Engineer: The target is a CoA-binding protein from Bacteroidota: MVDYKTLVIGASVNPDRYSHKVVLKLLDSGIKVIPMGINQGNIADLVIVRPFEKQKDIHTVSIYIKPEIQKEYYKYIINLQPKRVLFNPGTENPIFSQILQKHNIYWENSCSLVLLSTNQYQS

The starting minibinder is: MKKLLDVKMTIYEDFIAVQAILEKNGKEELLNIAYPPSPEKNENGNPLYHINIVRINSEGKIISHFEPEKVTLSQIIEKSKELIKKYQQ

The two are predicted to dock like this:
Amino acid sequence: MVDYKTLVIGASVNPDRYSHKVVLKLLDSGIKVIPMGINQGNIADLVIVRPFEKQKDIHTVSIYIKPEIQKEYYKYIINLQPKRVLFNPGTENPIFSQILQKHNIYWENSCSLVLLSTNQYQS
Amino acid sequence: MKKLLDVKMTIYEDFIAVQAILEKNGKEELLNIAYPPSPEKNENGNPLYHINIVRINSEGKIISHFEPEKVTLSQIIEKSKELIKKYQQ
């Protein structure tokens, strides 16, 4: 059975933000989730981890930070060797996508909430 | 040209989607046209929506991308008709 453990980069304590809603949806779907972001706080019972904390066994990286901020994460995400990186709307980054391709990391432009809500996240 | 077997529109909590079932040579494909909100508005102040195309073929392979344009709520039905015809080929 494939473990879809997901690192959400740009997680927010603000419940109106999609990066907050996606963490809740992942929890409700029974998917292990690590929220990561610069703002301290909790989403449900999960503590938001500080950027660049070491993580193991990350299947999916779901990106909610703007492309210019993504530059700080390139090496970190490549070293994680996730099975996929998902660029949510507004986070598209052709430069990073090309880098991921060169390192044999699958990527796509996709709304994680859409995939989760339509049961297309786990495939 | 693929056959259009079914179309439905669903209002999810965070987005609207139009879902079509297309068929060719006994093989079905699911075309999911999702419209998640964008923070942008058009020149008249109407909210704009992204277009996320998610295609699932008969073997379960998923391909997802964004269309470059964004649409208003009033344009969703006509845009979905256009996209369904496009993916029918």
């Amino acid at each position: 059975m494939v473990d879809y453990k997901t690192l959400v980069i740009g997680a927010s304590v603000n419940p109106d933000r999609y990066s907050h809603k996606v963490v809740l949806k992942l929890l409700d779907s029974g998917i292990k989730v690590i929220p990561m972001g610069i703002n301290q706080g909790n989403i449900a019972d999960l503590v938001i981890v500080r950027p660049f904390e070491k993580q193991k066994d990350i299947h999916t990286v779901s990106i909610y930070i703007k492309p210019e901020i993504q530059k700080e994460y390139y090496k970190y995400i490549i070293n994680l060797q996730p099975k996929r990186v998902l660029f949510n709307p507004g986070t598209e980054n052709p430069i990073f996508s090309q880098i991921l391709q060169k390192h044999n990391i699958y990527w796509e432009n996709s709304c994680s909430l859409v995939l989760l809500s339509t049961n297309q996240y786990q495939s | 040209m693929k056959k259009l077997l079914d179309v439905k529109m669903t209002i999810y909590e965070d987005f609207i989607a139009v879902q079509a079932i297309l068929e060719k040579n006994g093989k079905e494909e699911l075309l999911n046209i999702a419209y998640p909100p964008s923070p942008e508005k058009n020149e008249n102040g109407n909210p704009l929506y992204h277009i996320n195309i998610v295609r699932i073929n008969s073997e379960g392979k998923i391909i997802s991308h964004f269309e470059p344009e964004k649409v208003t709520l009033s344009q969703i039905i006509e845009k979905s008709k256009e996209l369904i015809k496009k993916y029918q080929q």

Analyst: All structures and binding outcomes here are computed predictions, with no measurement to confirm them.

Engineer: What does valine in place of the binder's Ile62 do?

Analyst: It is predicted to bind more tightly and becomes the current lead. Isoleucine, on strand 5, rests against the target's Gln120, while the shorter valine only grazes that residue, Tyr106, Glu108 and Ser123. These light contacts don't explain the gain.

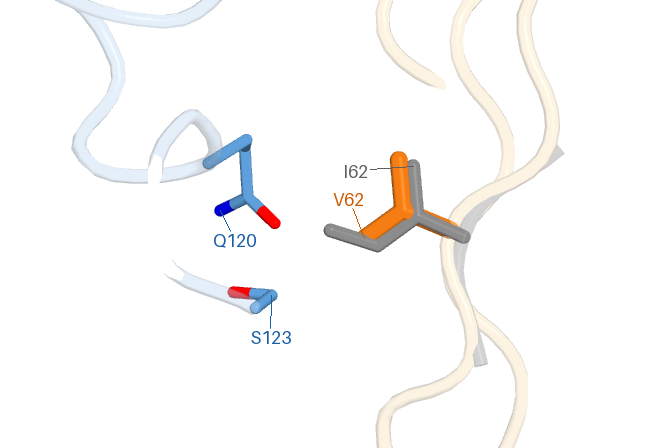
Valine (orange) in place of Ile62 (gray), with the target's Gln120 and Ser123 in blue. Throughout, dashed lines are the polar contacts of just the one model drawn; the description keeps to bonds found in a majority of the models.

Engineer: And glutamine in place of Asn52, on the binder's strand 4?

Analyst: That design is far less likely to bind, by the model. Asparagine hydrogen-bonds to the backbone of the target's Cys111. A longer side chain may misplace the amide, but the variant has no reliable pose to check.

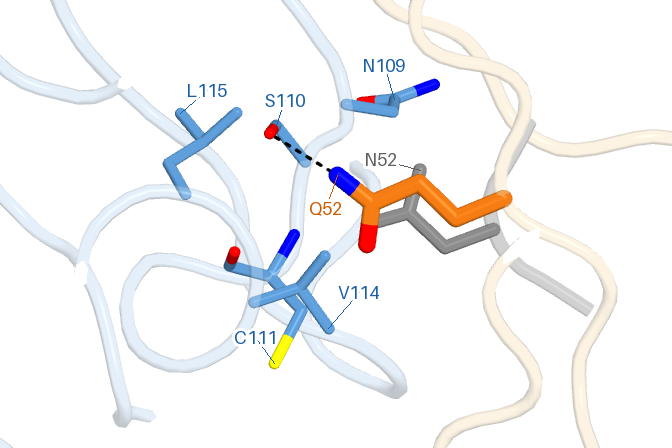
Glutamine in place of Asn52, with the target's Ser110, Cys111 and Val114.

Engineer: What about tyrosine in place of Asn52?

Analyst: Predicted affinity is about the same, so asparagine stays. The ring lies against the target's Ser110, Cys111, Val114 and Leu115. The bond to Cys111 goes, as do those from the binder's Ser64 and Asp14, so added packing may offset lost hydrogen bonding.

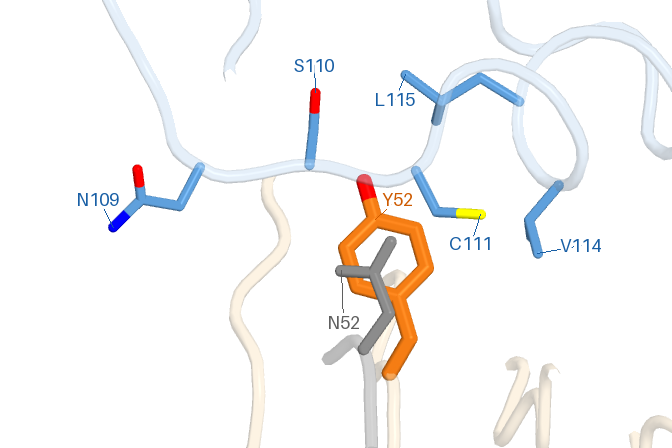
Tyrosine in place of Asn52, with the target's Ser110, Cys111, Val114 and Leu115.

Engineer: How does tyrosine in place of Phe15 fare?

Analyst: It is expected to reduce affinity sharply. Phenylalanine, on the binder's strand 2, meets Val114 and Ser117 in a target helix. An added hydroxyl may be hard to bury there, though the model cannot place this variant with confidence.

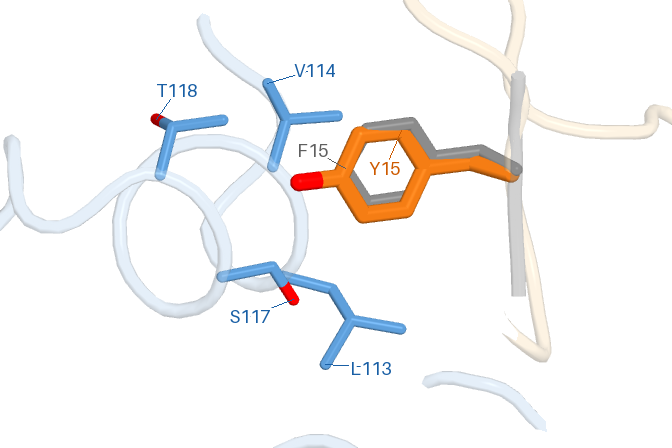
Tyrosine in place of Phe15, overlaid on the current lead's pose, with the target's Val114 and Ser117.

Engineer: On strand 5, what about glutamate in place of Ser64?

Analyst: Much weaker binding is predicted. Serine hydrogen-bonds to the target's Ser110 and the backbone of Asn109. Glutamate yields no dependable pose, and its length or charge may not suit such close quarters.

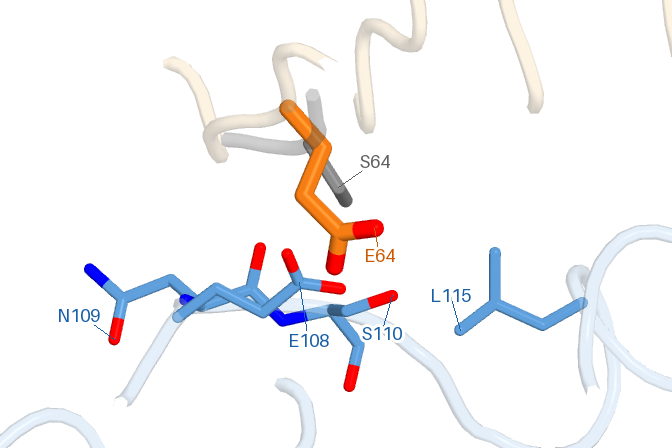
Glutamate in place of Ser64, overlaid on the current lead's pose, with the target's Asn109 and Ser110.

Engineer: And glutamine in place of Ser64?

Analyst: By the model, this too is far less likely to bind, and its pose is uncertain. Glutamine is neutral, so charge alone can't explain both trials. Losing serine's compact hydrogen-bonding geometry is a likelier cause.

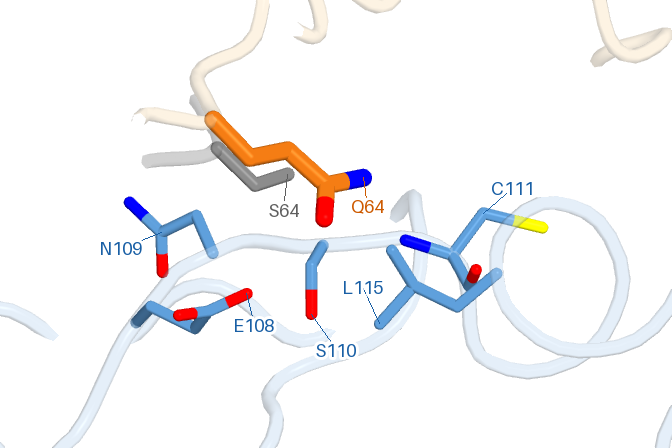
Glutamine in place of Ser64, with the target's Glu108, Asn109 and Ser110.

Engineer: What happens with glutamine in place of Ile56, on strand 4?

Analyst: The change is expected to enhance affinity greatly, and it joins Val62 in the current lead. Isoleucine merely touches the target's Gln120, whereas glutamine hydrogen-bonds to it. The binder's Asn32 also gains a bond to Gln120, and Val62 settles against the target's Ser123. The target's amide probably favors polar partners here.

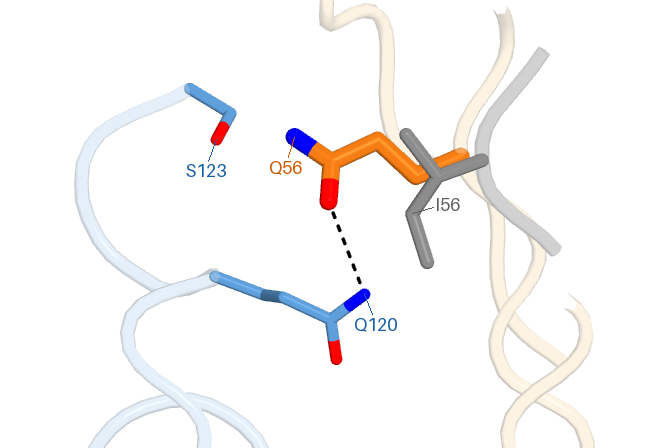
Glutamine in place of Ile56, with the target's Gln120 and Ser123.

Engineer: How about valine in place of Phe66, on strand 5?

Analyst: It is predicted to bind more weakly. The ring spans the target's Asn88, Pro89, Glu92, Asn109 and Ser110. Valine reaches only Asn109 and Ser110, and the binder's Ser64 loses its bond to Asn109. Valine's backbone hydrogen bond to that residue apparently doesn't compensate.

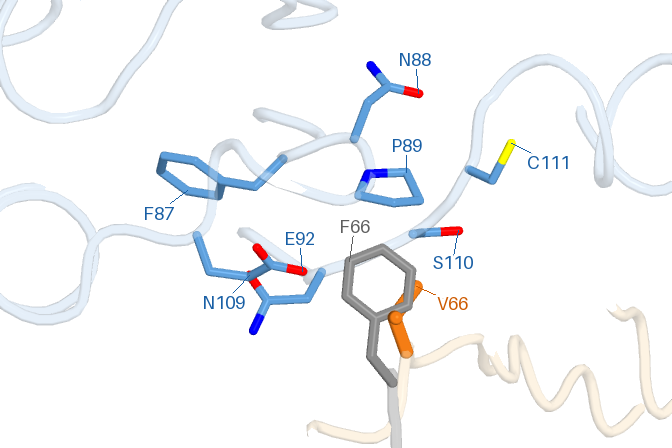
Valine in place of Phe66, with the target's Asn88, Pro89, Glu92, Asn109 and Ser110.

Engineer: In a binder loop, what does arginine in place of Pro37 do?

Analyst: The design is about as likely to bind, by the model, and proline stays. Packing against the target's Tyr18 gives way to a backbone hydrogen bond with it. Any benefit may be cancelled because arginine nears the target's positive Lys21 and the binder's Ser64 loses its bond to the target's Ser110.

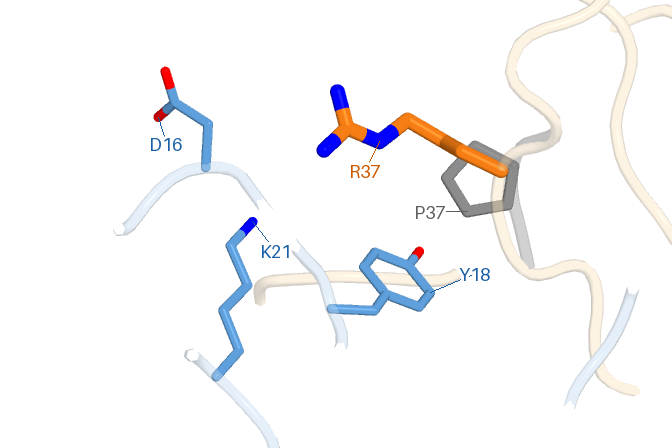
Arginine in place of Pro37, with the target's Asp16, Tyr18 and Lys21.

Engineer: And serine in place of Asp14, in another loop?

Analyst: Expected affinity is essentially unchanged, so aspartate remains. Serine gives up a salt bridge to the target's Lys21 and contact with Leu113, while its backbone still bonds to the target's Tyr18. The salt bridge seems to contribute little.

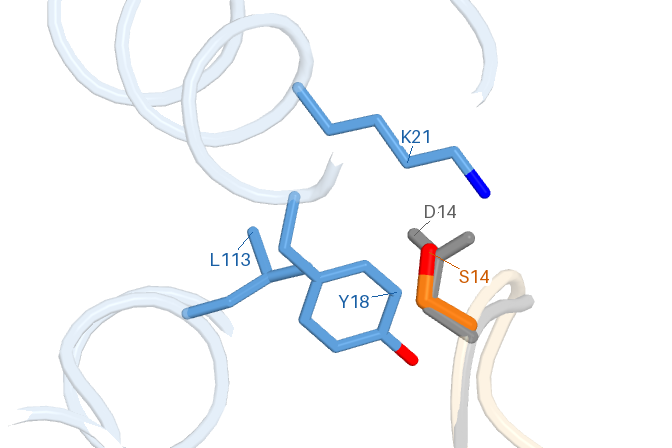
Serine in place of Asp14, with the target's Tyr18, Lys21 and Leu113.

Engineer: What about tryptophan in place of Pro36?

Analyst: The model makes binding far less likely. This loop proline sits against the target's Cys111. Tryptophan also reaches the target's Tyr18, Pro89, Leu113 and Val114, but the binder's Pro37 loses contact with Tyr18. Extra bulk, or the loss of proline's rigidity, may distort the loop.

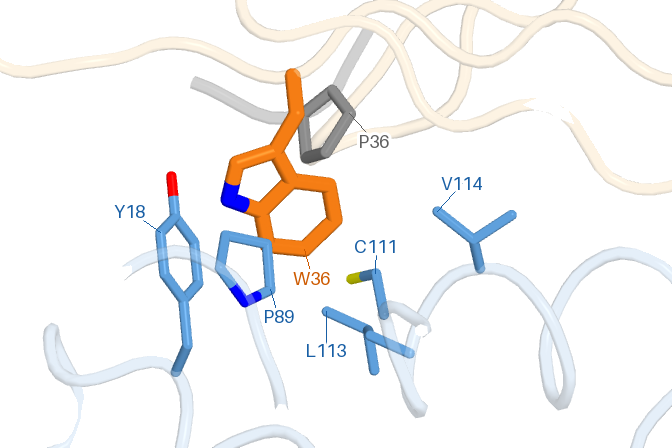
Tryptophan in place of Pro36, with the target's Tyr18, Pro89, Cys111, Leu113 and Val114.

Engineer: How does glutamate in place of Asp14 compare?

Analyst: It is predicted to bind about as tightly and isn't carried forward. Glutamate keeps the salt bridge to the target's Lys21 and lies against Tyr18 and Leu113. Together with serine, it suggests a tolerant position.

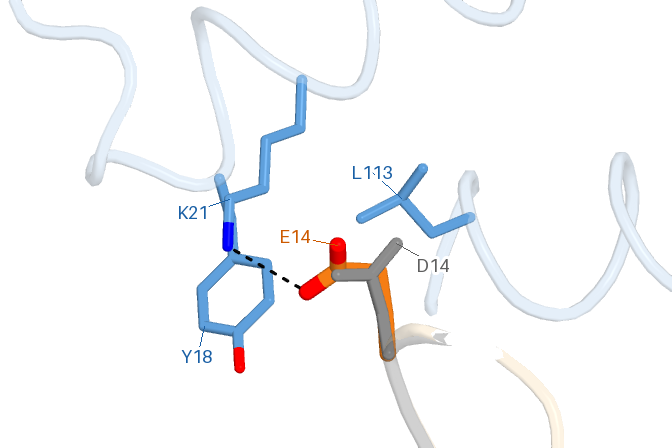
Glutamate in place of Asp14, with the target's Tyr18, Lys21 and Leu113.

Engineer: And valine in place of Pro37?

Analyst: Predicted binding holds steady, and the current lead stands. Like arginine, valine trades packing against the target's Tyr18 for a backbone hydrogen bond, which may be why the side chain matters little.

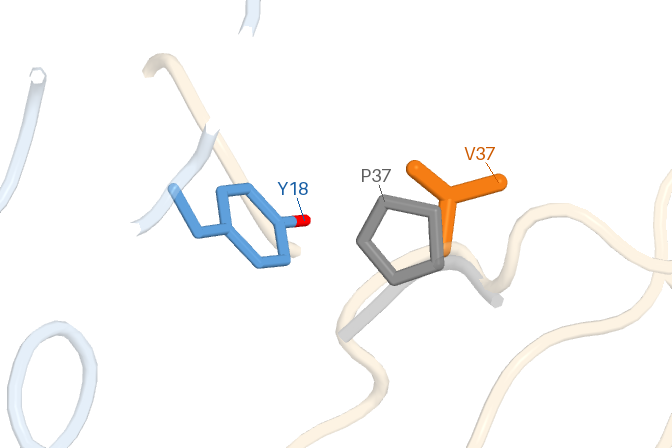
Valine in place of Pro37, with the target's Tyr18.

Engineer: What does tyrosine in place of Pro36 give?

Analyst: A large drop in expected affinity. Tyrosine touches the target's Tyr18 and Pro89 as well as Cys111, but the binder's Pro37 again parts from Tyr18. Both aromatic replacements seem to disturb how this loop sits.

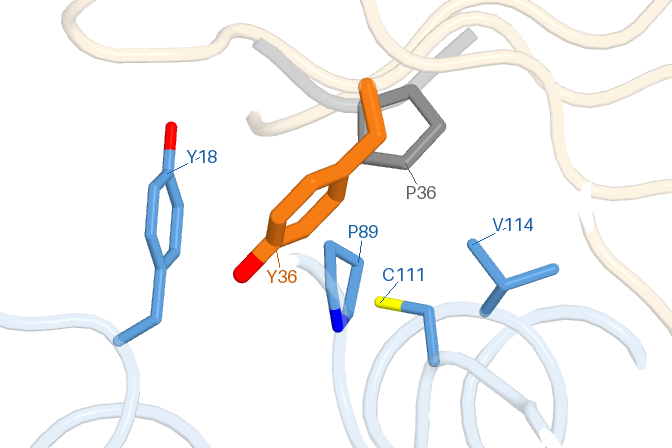
Tyrosine in place of Pro36, with the target's Tyr18, Pro89 and Cys111.

Engineer: On strand 3, what about threonine in place of Asn32?

Analyst: This design is predicted to bind more tightly and becomes the current lead, keeping Val62 and Gln56. Both asparagine and threonine hydrogen-bond to the target's Gln120, and the binder's Asp14 now adds packing against the target's Lys21. Threonine's preference for strands may help, since the contacts say little.

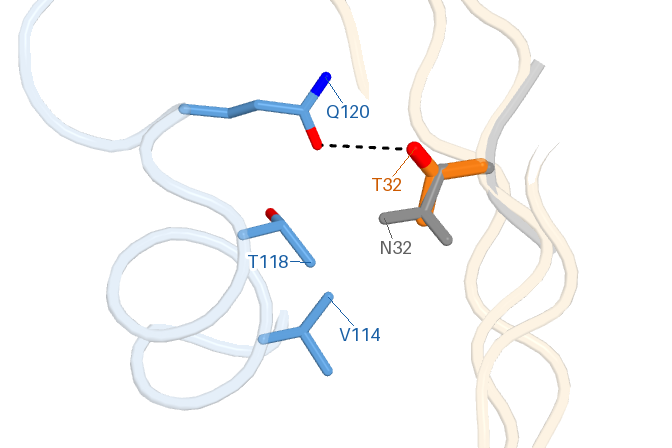
Threonine in place of Asn32, with the target's Val114, Thr118 and Gln120.

Engineer: How does the trial with arginine in place of Phe66 go?

Analyst: Binding is predicted to be far weaker. Arginine forms a salt bridge with the target's Glu92 and bonds to the backbone at Phe87, Asn109 and Ser110. However, the binder's Asp14 and Thr32 lose their hydrogen bonds, and Pro36 leaves the target's Cys111. New polar contacts apparently can't replace the ring's fit.

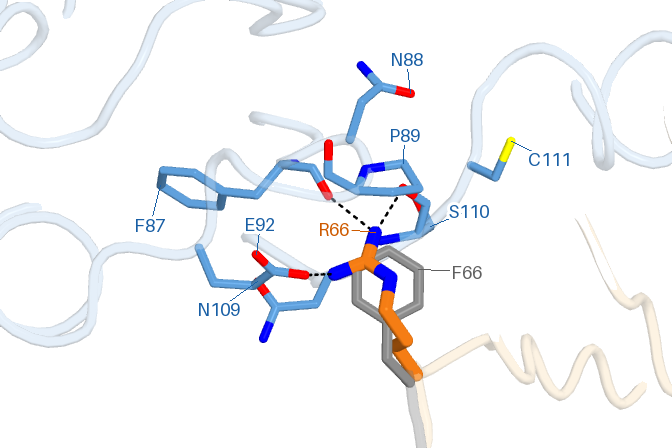
Arginine in place of Phe66, with the target's Phe87, Glu92, Asn109 and Ser110.

Engineer: And glutamine in place of Tyr12, on strand 1?

Analyst: That is expected to reduce affinity. Tyrosine covers the target's Ser117 and Thr118, while glutamine only brushes Ser117. The binder's Phe15 picks up contact with Thr118, but the lost ring surface probably matters more.

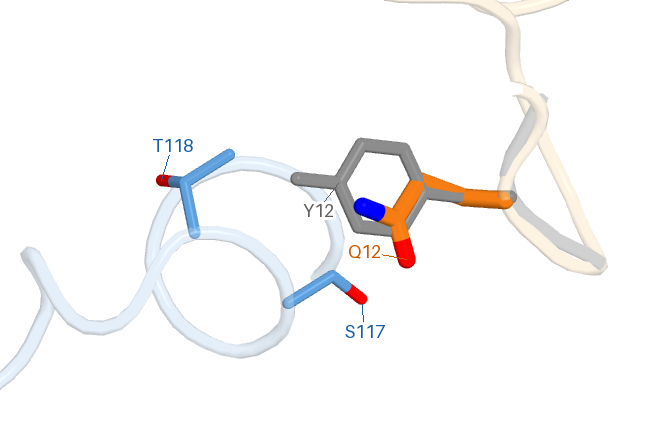
Glutamine in place of Tyr12, with the target's Ser117 and Thr118.

Engineer: What about asparagine in place of Ser64?

Analyst: It is much less likely to bind, by the model. Asparagine bonds to the target's Glu108 instead of Asn109 and Ser110. The binder's Asn52 loses its bond to the target's Cys111, Pro36 its packing there, and Asp14 its bond to the target's Tyr18. Even a modest enlargement seems to shift the interface.

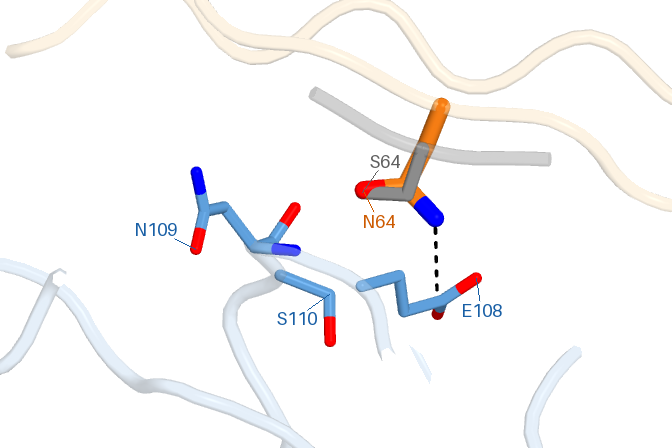
Asparagine in place of Ser64, with the target's Glu108, Asn109 and Ser110.

Engineer: Which design ranks best overall?

Analyst: The one with valine in place of Ile62, glutamine in place of Ile56 and threonine in place of Asn32. It is predicted to bind far more tightly than the start, with a confidently modelled interface.

Its sequence is: MKKLLDVKMTIYEDFIAVQAILEKNGKEELLTIAYPPSPEKNENGNPLYHINIVRQNSEGKVISHFEPEKVTLSQIIEKSKELIKKYQQ

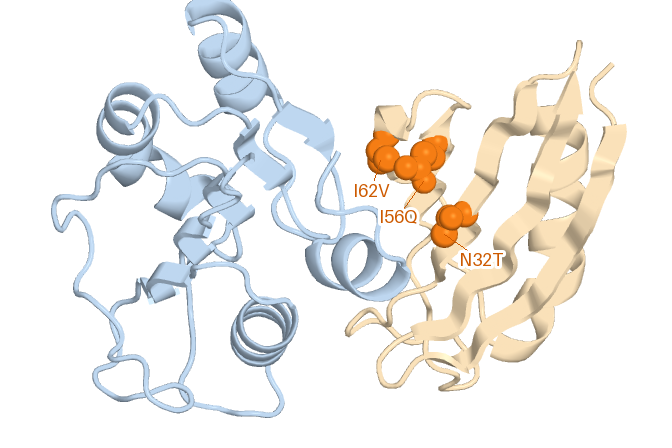
The final complex, with the target pale blue, the binder pale orange and side chains that differ from the start as orange spheres.

Engineer: So what does this target want from a binder?

Analyst: The predictions favor hydrogen-bonding partners for the target's Gln120, supplied by the binder's Gln56 and Thr32, with a compact Val62 alongside. Near the target's Asn109 and Ser110, they favor the small hydroxyl of the binder's Ser64 and the broad ring of Phe66. The binder's aromatic Tyr12 and Phe15 cover the target helix, while Pro36 and Asn52 meet the target's Cys111.

Binder positions 14 and 37 tolerate the changes tried, and position 52 accepts tyrosine but not glutamine. The predictions argue against longer side chains at 64, large aromatics at 36, a hydroxyl on the ring at 15, and giving up the ring at 12 or 66, even when the replacement makes new contacts.